User: What surface of this DUF1488 domain-containing protein from an unclassified Nitratireductor does the nanobody cover?

Target: MMVLDFPNKARSYDRNRRCVRFLGYDGLFEVSFFVQANALVSTENGINEGELLQVFDGARGTVYDAARKVYARGRQAAYLVTAKDF

Starting nanobody: QVQLVETGGGLVQAGGSLRLSCAASGRPVSTLHIAWFRQAPGTEREFVALINTKGNTNYADSVKGRFVISRDNDKNMAYLQMNSLKSEDTAIYYCGADTKGRYLFSPFESHYDYWGQGTQVTVSS

Predicted structure:
């Protein structure tokens, strides 16, 4: 049984995409994920990137559960988690 | 202006269950991010669980799978169902509300602007 796991806690804010980038692993394969900022905040106006990353860190369990659902939909080069995936 | 009142605390044996209630007034509970925090003596308030205005939830790792947060919009109530209780769950439990709503999954105490007075939960072995 393949298990998507998130042992690498690295994450960063991608301003152009308006997403937090994070990494998952399917066995040895690194999988790129993005979660939209608007899935974590109600408005992007005046967003503090550092505070958003701290909120992401506190919500990792919930974000990772959503990421697993998105991953199960099919193979992609990178995966986007949106508000609808929660 | 929001007021929150916690009820349902008490003494319970390890392995037991307890349901906490948070009665909100002043605003519909559906317009608030509601969270439970807890505080044991000599520690800071620790995030337990939240339910946001969209009905999505977030849990601290230490309670995930054992605790369930929910709300009843008709009664203007939020609930924390606590199962498989451990001695480490002993604390004063506080209900908090975030009326500004900027962050949908925030586990940070400073993001919640109204608080109840707390209800004591004691888990004996």
């Amino acid at each position: 049984m393949m298990v998507l796991d998130f042992p690498n806690k690295a994450r960063s804010y991608d301003r152009n995409r308006r997403c937090v980038r994070f990494l998952g692993y399917d066995g040895l394969f690194e999988v790129s994920f993005f979660v939209q900022a608007n899935a974590l905040v109600s408005t992007e106006n005046g967003i503090n990137e550092g505070e958003l990353l701290q909120v992401f860190d506190g919500a990792r369990g919930t974000v990772y559960d959503a990421a697993r659902k998105v991953y199960a939909r099919g193979r992609q080069a990178a995966y986007l988690v949106t508000a609808k995936d929660f | 202006q929001v007021q929150l009142v916690e009820t349902g605390g008490g003494l319970v044996q390890a392995g037991g269950s307890l349901r906490l209630s948070c009665a909100a007034s002043g605003r519909p509970v559906s317009t608030l991010h509601i969270a439970w925090f807890r505080q044991a003596p000599g520690t800071e308030r620790e995030f337990v669980a939240l339910i946001n205005t969209k009905g999505n939830t977030n849990y601290a790792d230490s309670v995930k799978g054992r605790f369930v947060i929910s709300r009843d919009n008709d009664k203007n109530m939020a609930y924390l169902q606590m199962n498989s209780l451990k001695s480490e769950d002993t604390a004063i439990y506080y209900c908090g509300a975030d009326t500004k709503g900027r962050y949908l999954f925030s586990p940070f105490e400073s993001h919640y602007d109204y608080w109840g007075q707390g209800t004591q939960v004691t888990v004996s072995s």

Reply: It covers a largely helical face, including target Glu51 to Asp65, the neighboring stretch from Leu40 to Gly46, and terminal Phe86. CDR3 makes most of the contacts, with CDR2 and framework Lys64 alongside. Numbering is sequential along each chain, not an antibody scheme. Every structure here, and every gain, loss or lack of change, is a computational estimate rather than a measurement.

User: What does R102K+L104Y do in the first round?

Reply: The pair is predicted to stabilize the complex and becomes the working design. In CDR3, Tyr104 keeps leucine's backbone hydrogen bond to target Leu40 and extends its packing from Leu40 and Val41 to Ala39 and Ser42. Lys102 keeps a backbone pairing with target Ser42 but loses arginine's bonds to Asn45 and Gly46. The broader ring may outweigh that loss, though this round cannot separate the two substitutions.

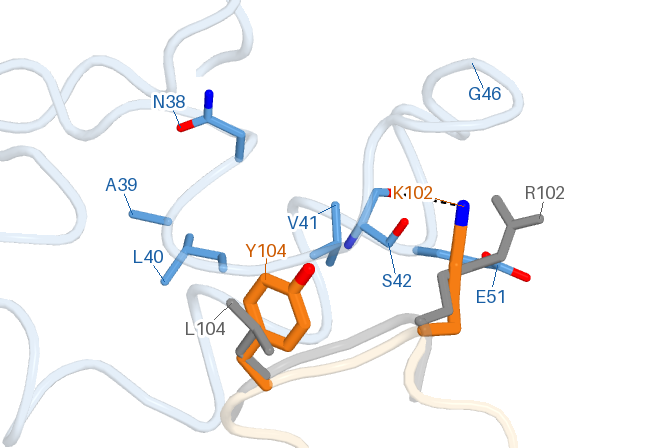
R102K+L104Y near target Ala39 to Ser42 and Gly46, with old side chains gray, new ones orange and target residues blue. In every panel, a dashed line is a polar contact in that particular model; a bond that most other predictions lack is treated as absent in the text.

User: What about Y103V?

Reply: Predicted affinity decreases sharply. The binder's Tyr103 hydrogen-bonds to target Glu51 and packs against it and Val55. Valine retains only Val55, presumably because it has neither the reach nor a hydroxyl for the carboxylate.

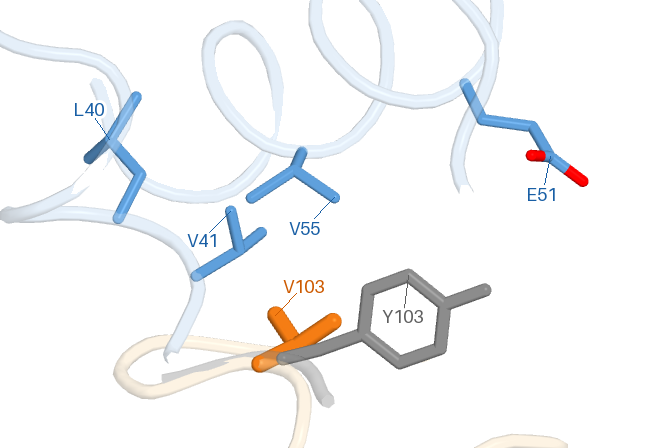
Y103V beside target Glu51 and Val55.

User: And Y104K?

Reply: It is predicted to destabilize the complex greatly. Lysine adds a hydrogen bond to the backbone of target Asn38, but gives up packing on Ala39 and Ser42. Despite some contacts gained elsewhere, a flexible, charged chain seems a poor replacement for the ring.

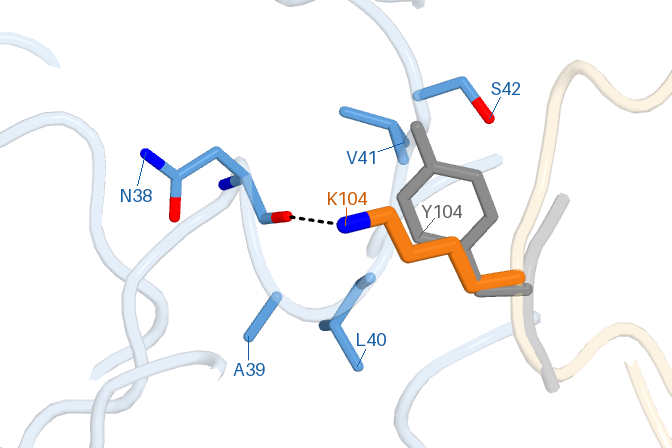
Y104K along target Asn38 to Ser42.

User: How does Y104H+F105L fare?

Reply: Predicted affinity decreases. His104 preserves tyrosine's contacts and adds hydrogen bonds to the backbone of target Val41 and Ser42. The binder's Phe105 spans target Leu40, Ala59, Thr62 and Phe86, whereas leucine reaches only Phe86. That shrinkage is a plausible cause, but neither substitution is isolated.

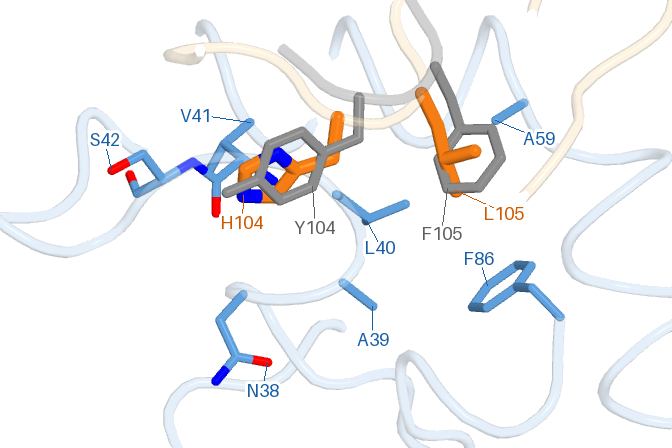
Y104H+F105L with target Leu40, Val41, Ser42, Ala59 and Phe86.

User: What happens with K102S+F105V?

Reply: A large decrease in affinity is predicted. The model gives no reliable binding arrangement, so the new contacts are unknown. Both side chains get shorter, at positions that engage target Ser42 and the patch around Phe86, and either could be responsible.

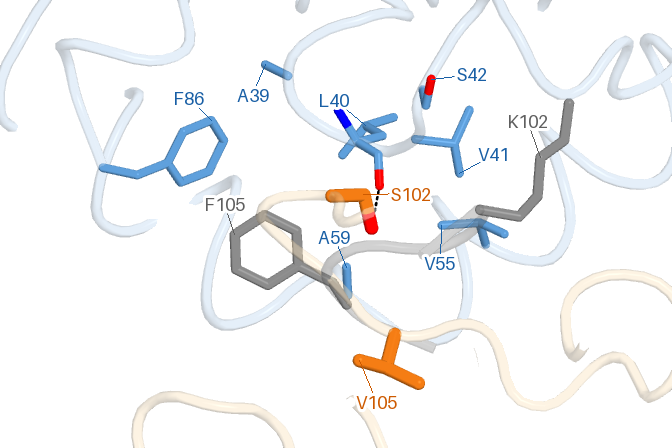
K102S+F105V near target Leu40, Ser42, Ala59 and Phe86.

User: What does F108Q do?

Reply: This substitution is predicted to destabilize the complex severely. Phe108 in CDR3 rests against Gln54 on the target helix, while glutamine only grazes it. The loss of a broad, nonpolar face probably matters.

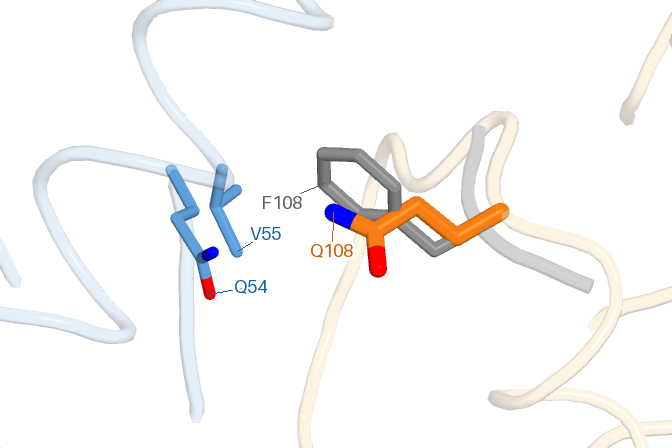
F108Q beside target Gln54 and Val55.

User: And F108H?

Reply: Predicted affinity decreases steeply. Histidine still packs against target Gln54 and adds a hydrogen bond to its backbone, so the contacts alone do not explain the result. A smaller, more polar ring may cost more to remove from water.

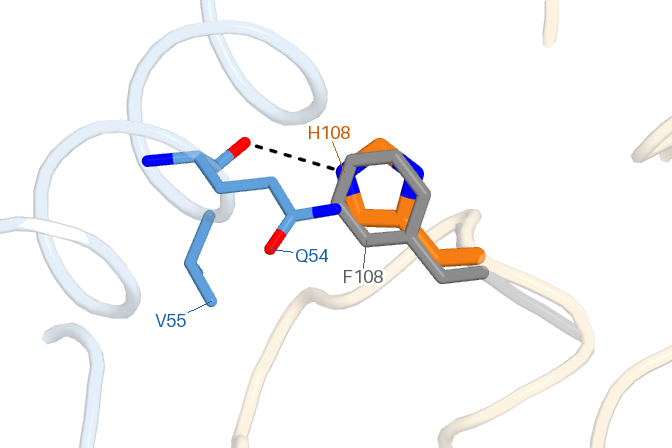
F108H next to target Gln54 and Val55.

User: What comes of Y104K+F105L?

Reply: Together they are predicted to destabilize the complex strongly. Lys104 bonds to target Asn38 but loses tyrosine's packing on Ser42, and Leu105 keeps only target Phe86. Y104K is already very unfavorable alone, so leucine's share is unclear.

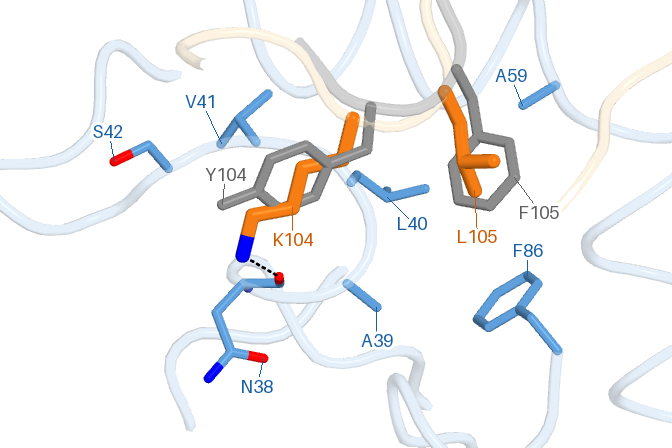
Y104K+F105L with target Asn38, Leu40, Ser42 and Phe86.

User: How about Y104G?

Reply: Predicted affinity decreases by a wide margin, and the binder cannot be placed with confidence. Glycine removes the ring covering target Ala39 to Ser42 and may also loosen the loop.

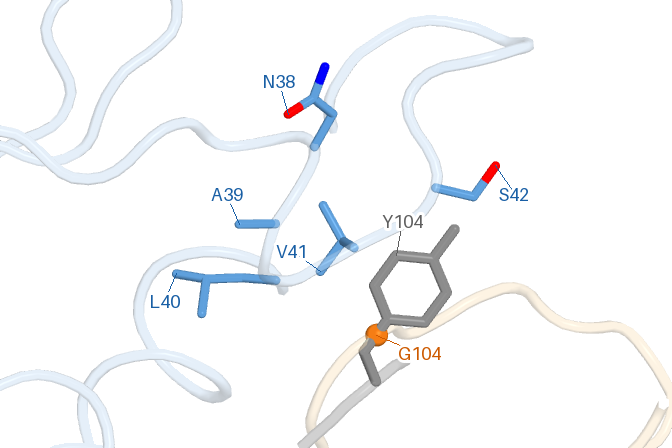
Y104G along target Ala39 to Ser42.

User: What is the result of Y104F+F105H?

Reply: The prediction is a large decrease in affinity. Phe104 lacks the hydroxyl and loses target Ala39, while His105 loses target Ala59 and puts a polar ring against Leu40 and Phe86. Binder Asn58 also drops its hydrogen bond to target Gly58. Keeping two rings is evidently not enough, though the cost cannot be assigned to either.

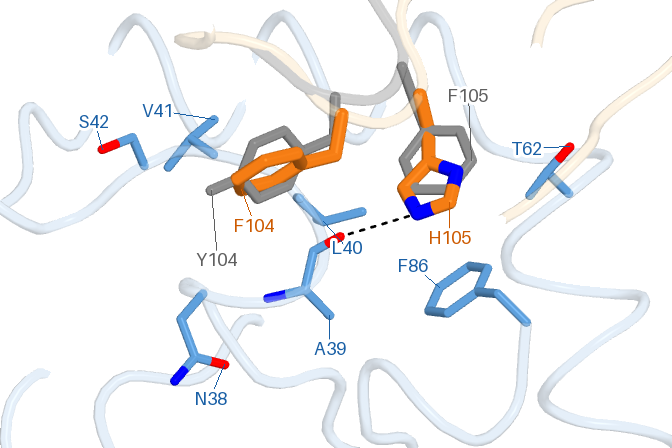
Y104F+F105H near target Ala39, Leu40, Thr62 and Phe86.

User: What does Y59T do?

Reply: It is predicted to stabilize the complex, and Thr59 joins the working design. Neither tyrosine nor threonine at this CDR2 position makes a lasting contact with the target. Binder Tyr103 regains packing on target Val41, so the effect may be indirect, but the contacts offer no clear explanation.

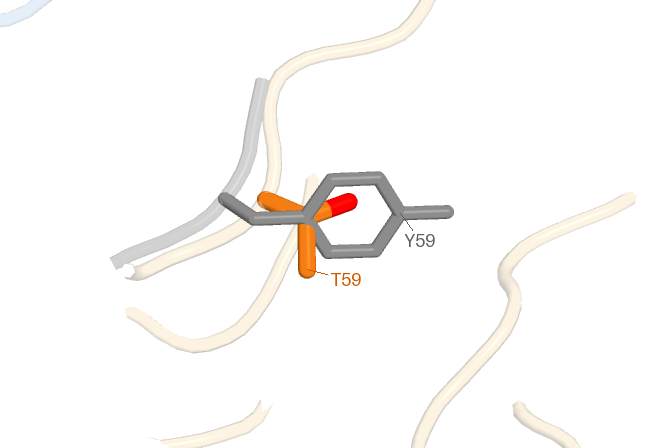
Y59T, with no target residue near enough to be drawn.

User: And P107Y+F108P?

Reply: Predicted affinity decreases substantially. Tyr107 keeps proline's packing on target Gly58, adds Ala59 and hydrogen-bonds to Thr62. However, Pro108 loses target Gln54, and binder Asn58 loses its bond to target Gly58. Moving the proline may also reshape CDR3.

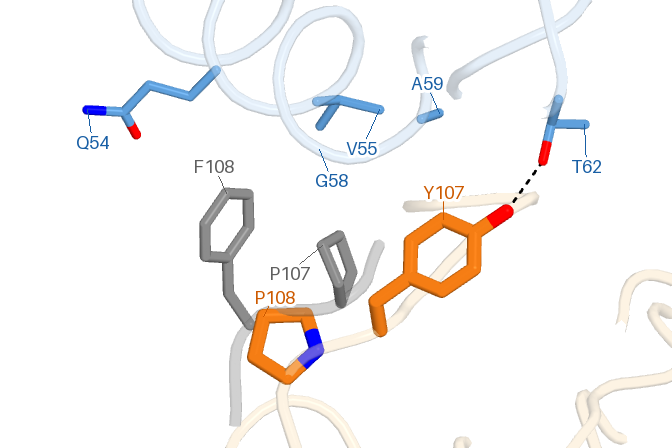
P107Y+F108P against target Gln54, Gly58, Ala59 and Thr62.

User: What about F108K?

Reply: Lysine here is predicted to destabilize the complex heavily. Phenylalanine's packing on target Gln54 disappears, and no steady contact replaces it. Together with glutamine and histidine, this suggests the site prefers a large, nonpolar ring.

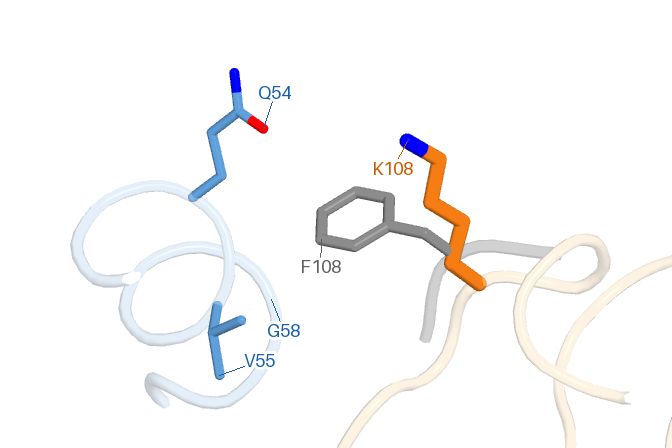
F108K near target Gln54, Val55 and Gly58.

User: How does F105W fare?

Reply: Affinity is predicted to decrease greatly. Tryptophan keeps the packing on target Leu40, Thr62 and Phe86, reaches Ala59 and hydrogen-bonds to the Ala39 backbone. Yet binder Asn58 loses its hydrogen bonds to both target Gly58 and Thr62, so the bulkier ring may disturb CDR2.

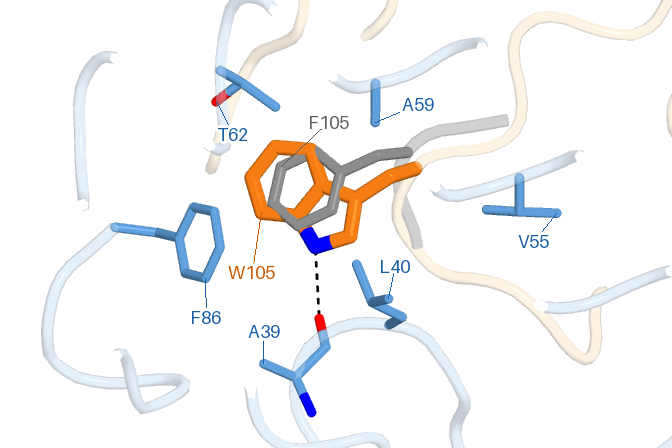
F105W among target Ala39, Leu40, Ala59, Thr62 and Phe86.

User: What happens with G101F+Y104K?

Reply: The combination is predicted to destabilize the complex severely. Phe101 bonds to target Ser42, which glycine only brushes, but through its backbone, with no packing from the new ring. Lys104 again bonds to target Asn38, but its packing narrows to Leu40, which binder Phe105 loses. Phe101 does not rescue the lysine, and its own effect is unknown.

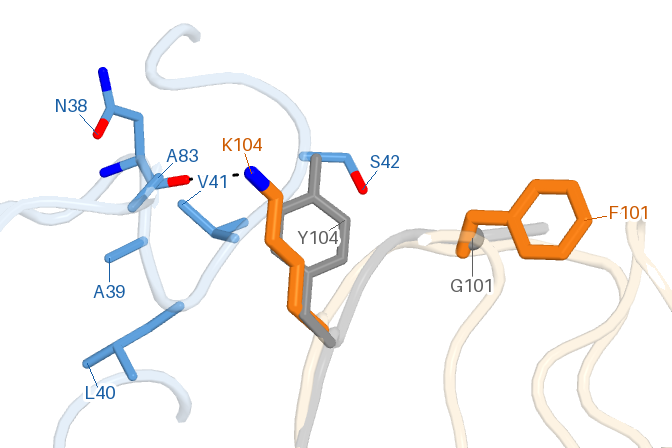
G101F+Y104K with target Asn38, Leu40, Ser42 and Ala83.

User: And Y104V?

Reply: Predicted affinity decreases sharply, with no dependable model of the bound state. Valine is hydrophobic, but probably too short to cover target Ala39 to Ser42 as tyrosine does.

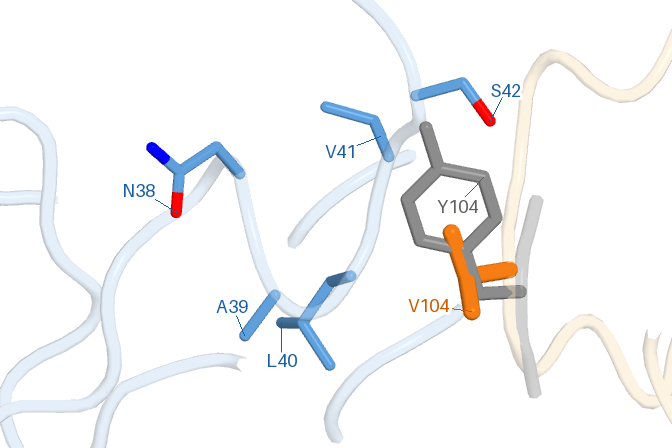
Y104V beside target Ala39 to Ser42.

User: What does K102R do?

Reply: Predicted affinity increases, so the starting arginine returns to the working design. It gives up the salt bridge that lysine makes here with target Glu51, but keeps the Ser42 backbone pairing, adds another bond to Ser42, packs on Val41 and bonds to the Gly46 backbone. Its guanidinium group seems well suited to this loop's backbone oxygens. Binder Gly101 also regains its bond to target Ser42, and Tyr103 reaches target Leu52. This suggests that Tyr104 supplied the first round's gain.

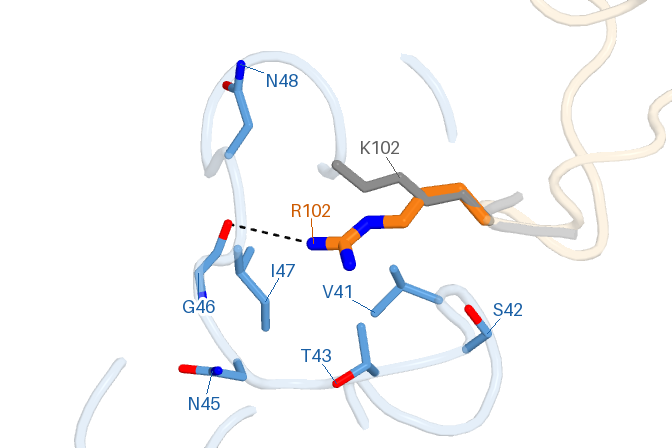
K102R beside target Val41, Ser42, Asn45 and Gly46.

User: What about P28A?

Reply: It is predicted to destabilize the complex. Neither residue at this CDR1 position touches the target steadily. Binder Arg102 gains a bond to target Ser42, but Gly101 loses one, and binder Thr57 and Asn58 lose contacts with target Thr62 and Ala59, respectively. Proline's rigidity may help position the neighboring loops.

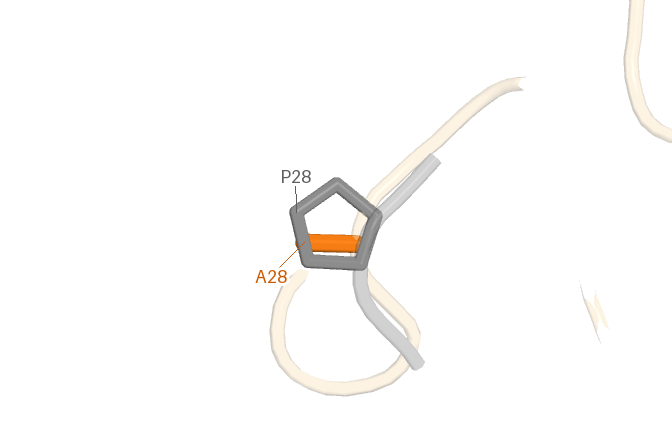
P28A, with no target residue close enough to show.

User: And N56I+N58G?

Reply: A large decrease in predicted affinity follows. Ile56 packs on target Phe86 as asparagine does. Glycine at binder position 58 hardly touches target Thr62, losing asparagine's hydrogen bonds to it and to target Gly58, along with the Ala59 packing. Binder His111 also loses target Glu51. The missing amide is the likelier cause, though it is not isolated.

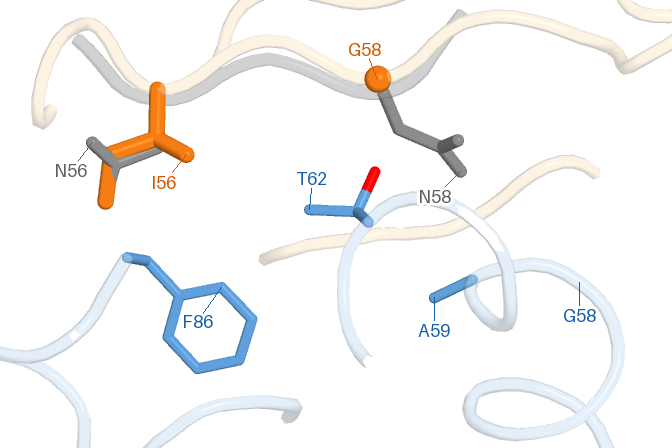
N56I+N58G facing target Gly58, Ala59, Thr62 and Phe86.

User: Which design comes out best overall?

Reply: It is the working design after K102R, which differs from the start by Y59T+L104Y. Its predicted affinity is far higher than the starting nanobody's, and its interface is modelled with confidence.

Final nanobody: QVQLVETGGGLVQAGGSLRLSCAASGRPVSTLHIAWFRQAPGTEREFVALINTKGNTNTADSVKGRFVISRDNDKNMAYLQMNSLKSEDTAIYYCGADTKGRYYFSPFESHYDYWGQGTQVTVSS

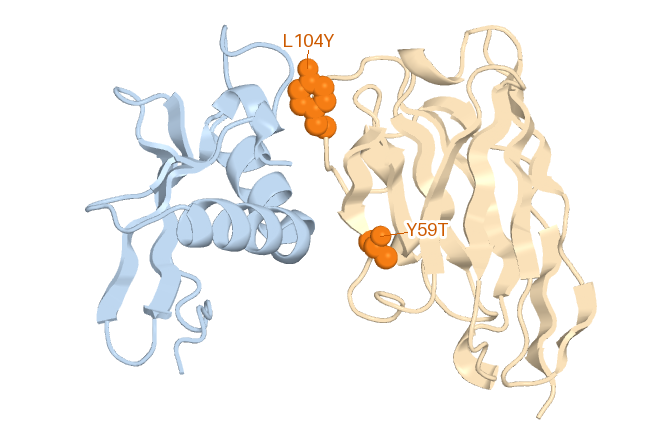
The whole final complex, with the target pale blue, the binder pale orange and side chains that differ from the start as orange spheres.

User: What does this target want from a binder?

Reply: The predictions favor a CDR3 with arginine and several aromatic rings. Arg102 bonds to the target loop at Ser42 and Gly46. Tyr103 offers target Glu51 a hydroxyl while covering Val41, Leu52 and Val55. Tyr104 lies along target Leu40 to Ser42, Phe105 fits among target Leu40, Ala59, Thr62 and Phe86, and Phe108 covers target Gln54 and Val55.

Around that core, the favored design keeps Asn58's amide for target Gly58 and Thr62, with Thr59 and Pro28 away from the interface. Binder His111 and Lys64 pair with target Glu51 and Asp65, but are never varied.

The predictions argue against valine at binder position 103, small or charged side chains at 104, tryptophan at 105 and polar replacements at 108. Smaller residues at 105 also fare poorly, though only alongside other substitutions. An extra hydrogen bond is no reason by itself to give up a well-fitting ring.